Recognition of a DUF2249 domain by a minibinder

A phenylalanine on a helix, with prolines and methionines for neighbours, marked the binding site on a bacterial DUF2249 domain-containing protein. An 82-residue minibinder was modelled against this surface and varied, each variant being compared with the best so far, called the working design. All structures and effects on binding came from computation, and none from measurement.

Target sequence: MIQTNAIKVIDGRGLEPPEPFMLMMEALNGSCPGEATLLLLLREPFPLYHALDAGGFAYQTRHAADGTVEILGWRSPE

Starting binder: MILEVKLKIFHLNKNSTVYFLKILYRDKDGKLKELAIIIIREIKDGKIIDFDFIFIFEVDPKTGKRKLIGEGDAVIIKPLNQ

This is the structural model for those sequences.
Amino acid sequence: MIQTNAIKVIDGRGLEPPEPFMLMMEALNGSCPGEATLLLLLREPFPLYHALDAGGFAYQTRHAADGTVEILGWRSPE
Amino acid sequence: MILEVKLKIFHLNKNSTVYFLKILYRDKDGKLKELAIIIIREIKDGKIIDFDFIFIFEVDPKTGKRKLIGEGDAVIIKPLNQ
Repeated sequence: MIQTNAIKVIDGRGLEPPEPFMLMMEALNGSCPGEATLLLLLREPFPLYHALDAGGFAYQTRHAADGTVEILGWRSPE
Repeated sequence: MILEVKLKIFHLNKNSTVYFLKILYRDKDGKLKELAIIIIREIKDGKIIDFDFIFIFEVDPKTGKRKLIGEGDAVIIKPLNQ
């Protein structure tokens, strides 16, 4: 958990699999503690959750009113 | 007939790796297709656990546009044999 100063946003709503997944993993794998990445999709990305869990990343998913699925991810401090 | 293969590897930690594999090919009917595979590999409790996610696209040869026509997933577990 951390997200106060830097959020990189990836709009994946127009992209085909596995492109949004690859971009999210590139951003997270290259990130430092305190950096978060927000991924925007139109569907819940269950494959991504497996990779985030395996890699020790934390994430939070929200469903916006317009149908956007927002996945905020960051390196777990623990 | 396989036309192109692309592989990208992300090492997440000492026990976890993600593989991205893309295969552009023509099927037996000559149609242009792309196979995209995500393999999420974990080493845990003396086992290798692969989560495979597979996507099949039909590709418009004029525009290069991809249309998803199939998808699937599998979990493959093997002993860590060394």

The starting binder laid its strands across the target's helices and an adjoining loop. Binder V18, F20, I38 and I40 surrounded the phenylalanine, target F21. The first strand met target M25 and E26, while aromatic residues on the fourth reached target E16, P17, P47 and H50.

The first variant combined binder changes A36->L, F51->W and F53->S, and scored level with the start. The leucine touched target P17 as well as P18, the tryptophan stayed against target H50, and the serine kept target P47 but lost H50. Gains and losses may have cancelled, and none of the changes was kept.

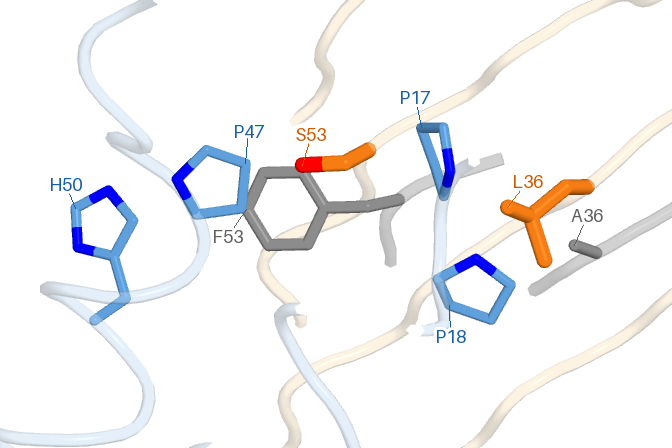
Binder changes A36->L and F53->S, with old side chains in gray, new ones in orange, and target P17, P18, P47 and H50 in blue. Throughout, dashed lines are the polar contacts of just the one model drawn; only those that persist from model to model count as bonds in the text.

With F57->L on the binder's fourth strand, predicted affinity increased. The phenylalanine had rested on target E16 and P17, whereas the leucine touched only E16, and a backbone hydrogen bond appeared between binder H11 and target N29. A smaller side chain may have let the sheet settle more comfortably against the loop. This became the working design.

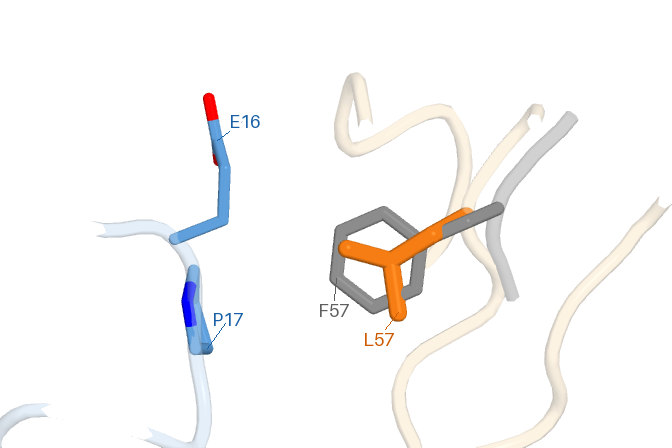
Binder change F57->L beside target E16 and P17.

F20->T, on the binder's second strand, was predicted to weaken binding greatly. The ring had covered target P18, F21 and M22, and with threonine the binder could not be placed reliably. A hydroxyl group was probably ill suited to the middle of this nonpolar patch.

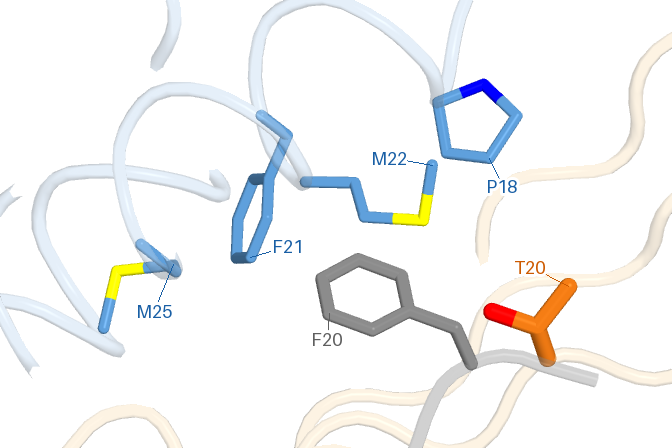
F20->T, overlaid on the working design's pose, with target P18, F21, M22 and M25.

A variant carrying L12->F, I38->F and F53->R scored below the working design. Binder F12 added target N29 and F57 to its contacts, binder F38 traded target P18 for M25, P47 and A51, and the arginine kept target P47 but not H50. The hydrogen bonds from binder H11 and N13 were lost, suggesting that the added bulk displaced the first strand, although no single change could be blamed.

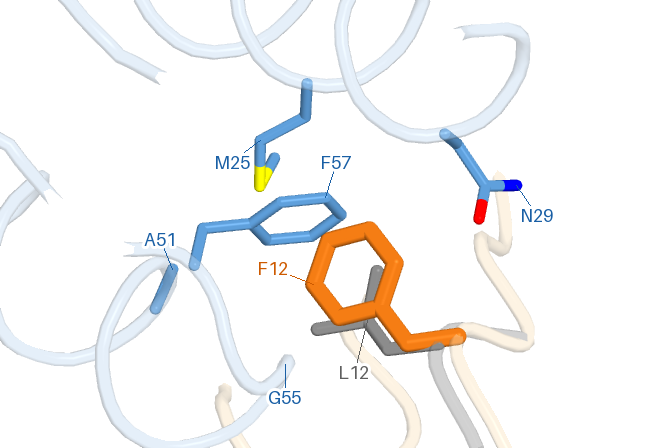
L12->F among target M25, N29, A51, G55 and F57.

K67->H, on the binder's fifth strand, left predicted affinity essentially unchanged. Lysine and histidine alike only grazed target E16, so there was apparently little to gain or lose. The lysine stayed.

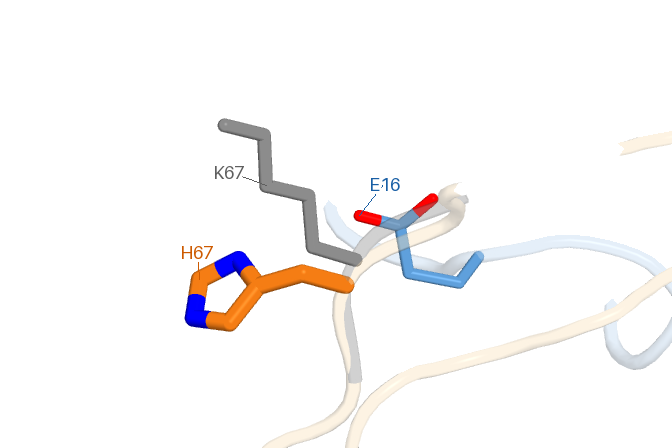
K67->H near target E16.

Next door, L68->A scored about the same as the working design and was not adopted. Alanine preserved the contact with target P17 and made a backbone hydrogen bond to target E16, while binder L57 lost touch with that glutamate. The longer side chain seemed dispensable.

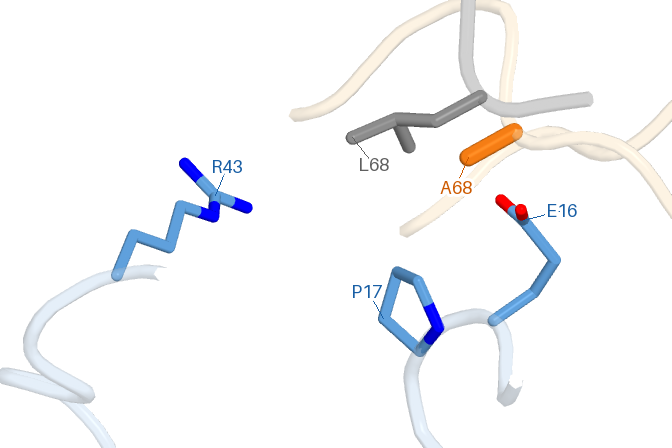
L68->A with target E16, P17 and R43.

S16->V, on the binder's second strand, had no clear effect on predicted binding. Valine still lay against target A54 but could not form the serine's hydrogen bond to its backbone. New contacts elsewhere, including a hydrogen bond from binder E42 to target H50, may have compensated. Serine was retained.

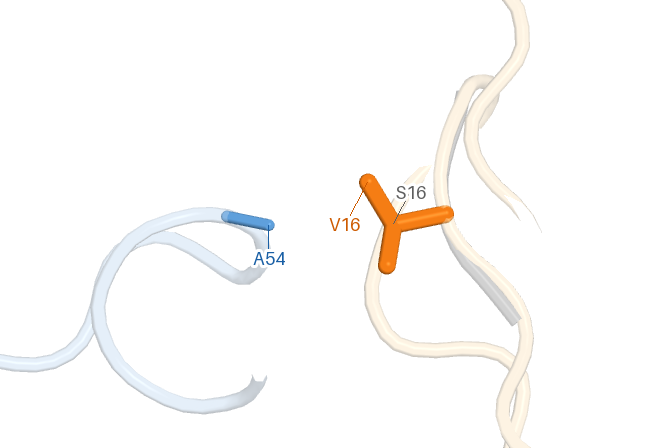
S16->V beside target A54.

When H11->K and F53->Y were made together, predicted affinity held steady. The lysine only brushed target N29, without the earlier backbone hydrogen bond, while the tyrosine stayed on target P47 and hydrogen-bonded to H50. The pair was not carried forward.

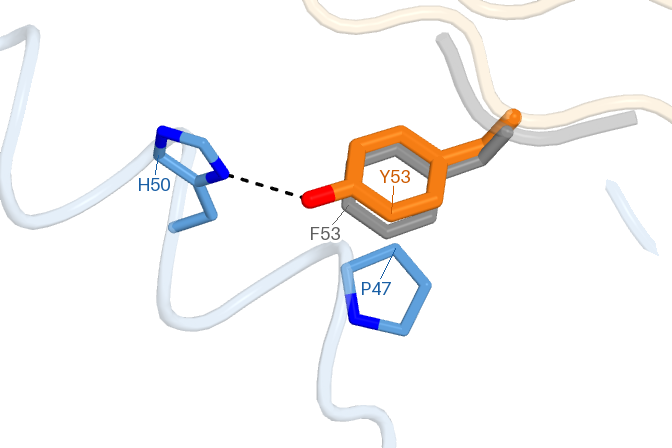
F53->Y, from the paired changes, with target P47 and H50.

F53->Y alone also scored level with the working design. Packing against target H50 again gave way to hydrogen bonds from binder Y53 and E42, and the bond to target N29 disappeared even with binder H11 present. Polar groups must give up water to pair with each other, which may explain the lack of benefit. The working design stood.

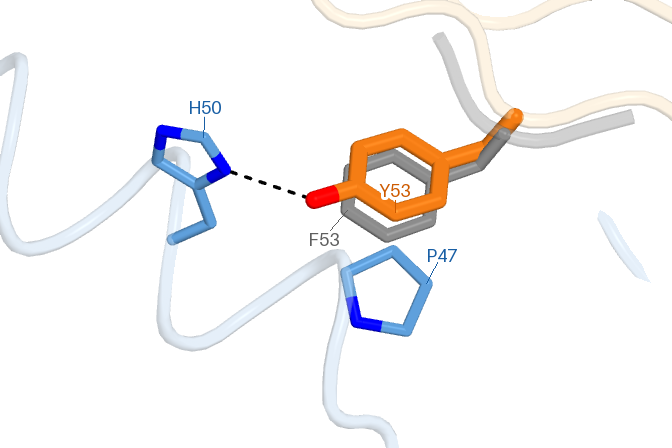
F53->Y as a single change, with target P47 and H50.

With F51->P on the binder's fourth strand, predicted affinity decreased sharply. The phenylalanine had leaned on target H50, and the proline variant found no dependable binding arrangement. Proline lacks a backbone amide hydrogen and fits poorly in a strand, so damage to the sheet was a likelier cause than loss of the ring.

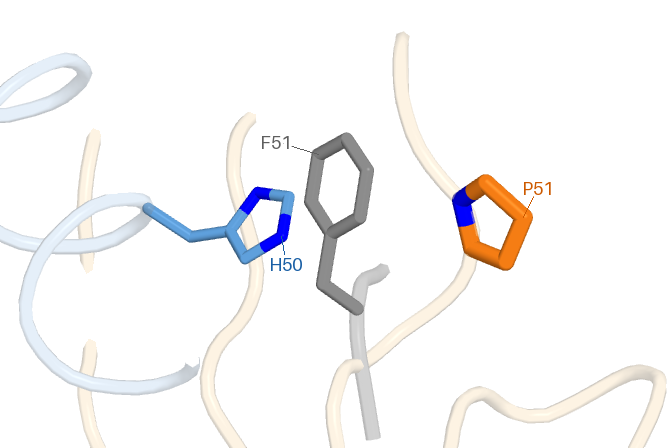
F51->P, overlaid on the working design's pose, beside target H50.

K22->M, on the binder's second strand, was predicted to strengthen binding. The lysine had touched target P18 and formed a salt bridge with target E19. Methionine gave up the bridge, kept P18 and reached the target's own M22. Extending the nonpolar cover over this patch appeared to be worth more than the charge pair, and the change was kept.

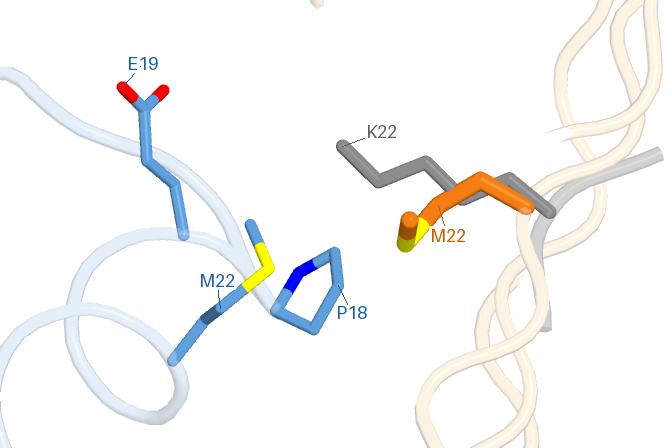
Binder change K22->M with target P18, E19 and M22.

With E71->L on the binder's fifth strand, predicted affinity decreased. The glutamate had formed a salt bridge with target R43, whereas leucine found no lasting partner. Here a charge was removed with no packing in return, the likely reason for the loss.

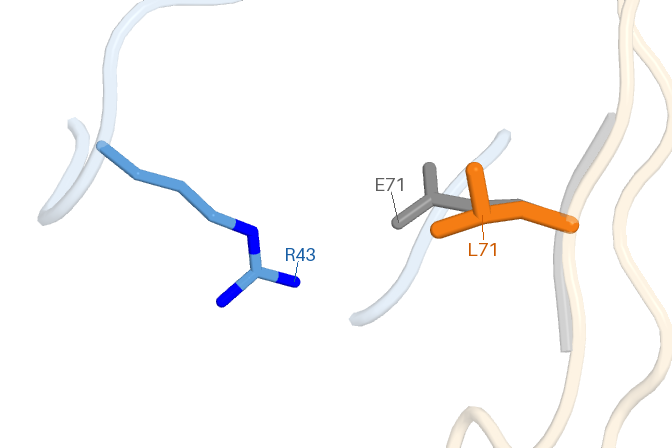
E71->L with target R43.

The combination of I38->S and F53->Y scored above the working design and replaced it. Serine, on the third strand, kept the isoleucine's contact with target F21 but lost P18, which binder F55 now touched. Binder Y53 and E42 hydrogen-bonded to target H50. Since tyrosine alone had been neutral earlier, the gain may have depended on the serine or on the combination; the contacts did not settle this.

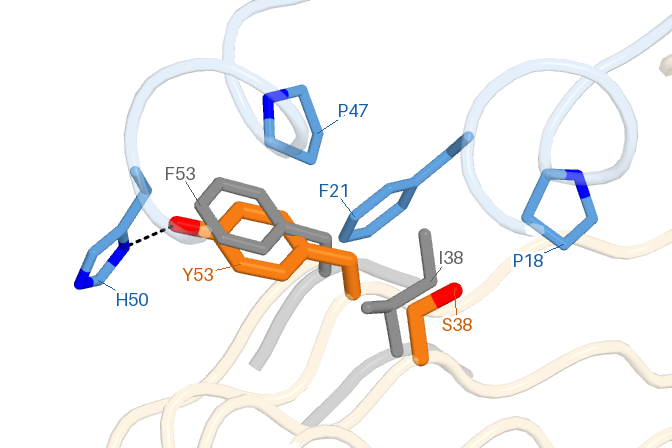
F53->Y and I38->S with target P18, F21, P47 and H50.

Together, F20->V, S38->I and F51->S were predicted to strengthen binding greatly, and all three entered the working design. Valine still covered target P18, F21 and M22, though not M25. The restored isoleucine regained target P18, binder V18 closed onto target F21, and the new serine scarcely reached target H50. The smaller valine may have made room for its neighbours to pack, but the credit could not be divided. Valine is nearly the same shape as threonine, which supported polarity as the cause of the earlier loss at position 20.

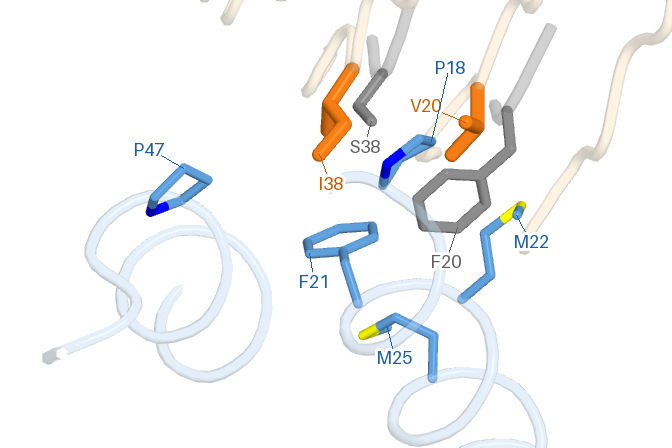
F20->V and S38->I with target P18, F21, M22, M25 and P47.

A variant with A36->S, I38->S and Y53->F scored far below the working design. Binder S36 stayed on target P18, but S38 only skimmed target P18 and F21, and the hydrogen bonds to target H50 and E16 were lost. Serine at 38 had been acceptable beside the large binder F20; beside valine it may have left the central patch underfilled. The other two changes could also have contributed.

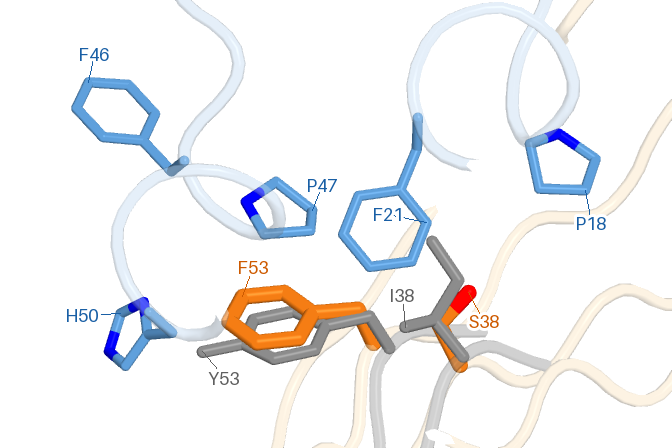
Y53->F and I38->S with target P18, F21, F46, P47 and H50.

Pairing F10->Q with Y53->F decreased predicted affinity steeply. On the binder's first strand, F10 had spanned target M22, M25 and E26, whereas glutamine reached only M25. Binder F53 lay against target P47 and H50, and the hydrogen bonds to target H50 and E16 again disappeared. Uncovering the methionines and losing these bonds may both have mattered.

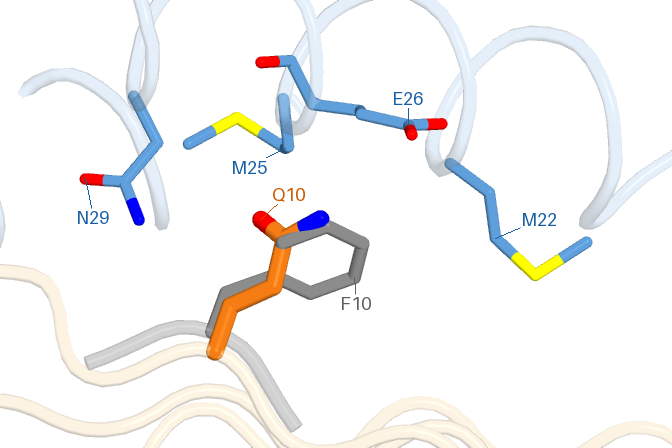
F10->Q with target M22, M25, E26 and N29.

F10->Q together with N13->I was predicted to weaken binding severely, and no reliable complex emerged. The changes removed both the ring over the target's methionines and the asparagine that had hydrogen-bonded to the backbone of target A54. Two large losses sharing F10->Q suggested that the ring was important, although that change was never tested alone.

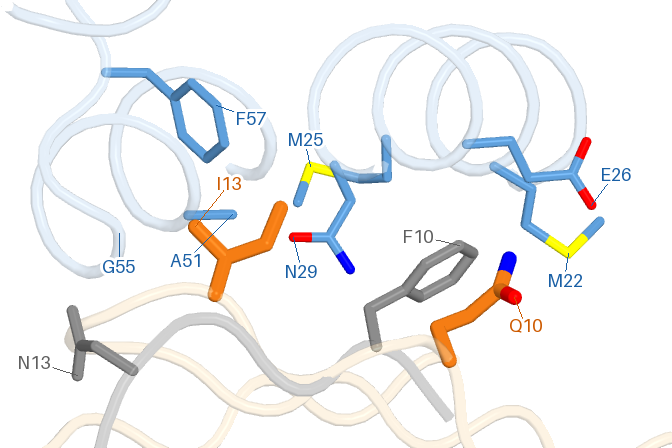
F10->Q and N13->I, overlaid on the working design's pose, with target M22, M25, E26, N29, A51, G55 and F57.

The best design overall was the one produced by F20->V, S38->I and F51->S. It differed from the start by F20->V, K22->M, F51->S, F53->Y and F57->L, scored far above it, and had a confidently predicted interface.

Final binder: MILEVKLKIFHLNKNSTVYVLMILYRDKDGKLKELAIIIIREIKDGKIIDSDYIFILEVDPKTGKRKLIGEGDAVIIKPLNQ

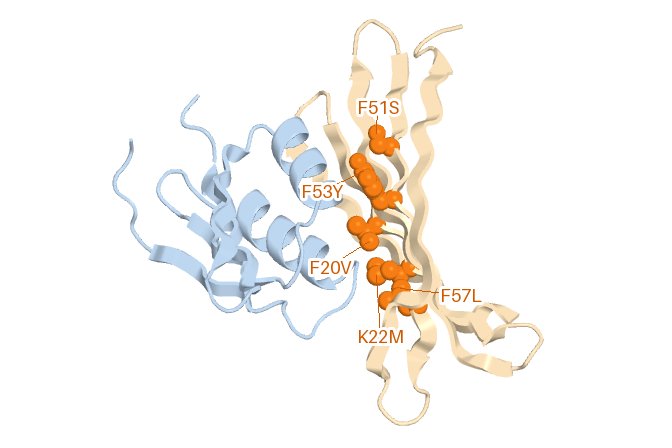
The final complex, with the target in pale blue, the binder in pale orange, and side chains that differ from the start as orange spheres.

For this target, the predictions favored a continuous nonpolar cover over P18, F21, M22 and M25. Binder V18, V20, M22 and I38 supplied it with side chains of moderate size, and F10 extended it with an aromatic ring. Positions 20 and 38 seemed best chosen together, so that the space over target F21 was filled without crowding. Around this centre, the best design placed Y53 and E42 to hydrogen-bond with target H50, N13 and S16 to meet the backbone of target A54, and K8 to pair with target E26. Glutamate was preferred to leucine at binder position 71, near target R43, and leucine to phenylalanine at 57, while 51 needed no ring.

The predictions disfavored a polar side chain at binder position 20 and proline in the strand at 51. Less certainly, because the changes came in groups, they also argued against replacing the ring at 10 with a polar group, adding bulk at both 12 and 38, and leaving small side chains at 20 and 38 at once.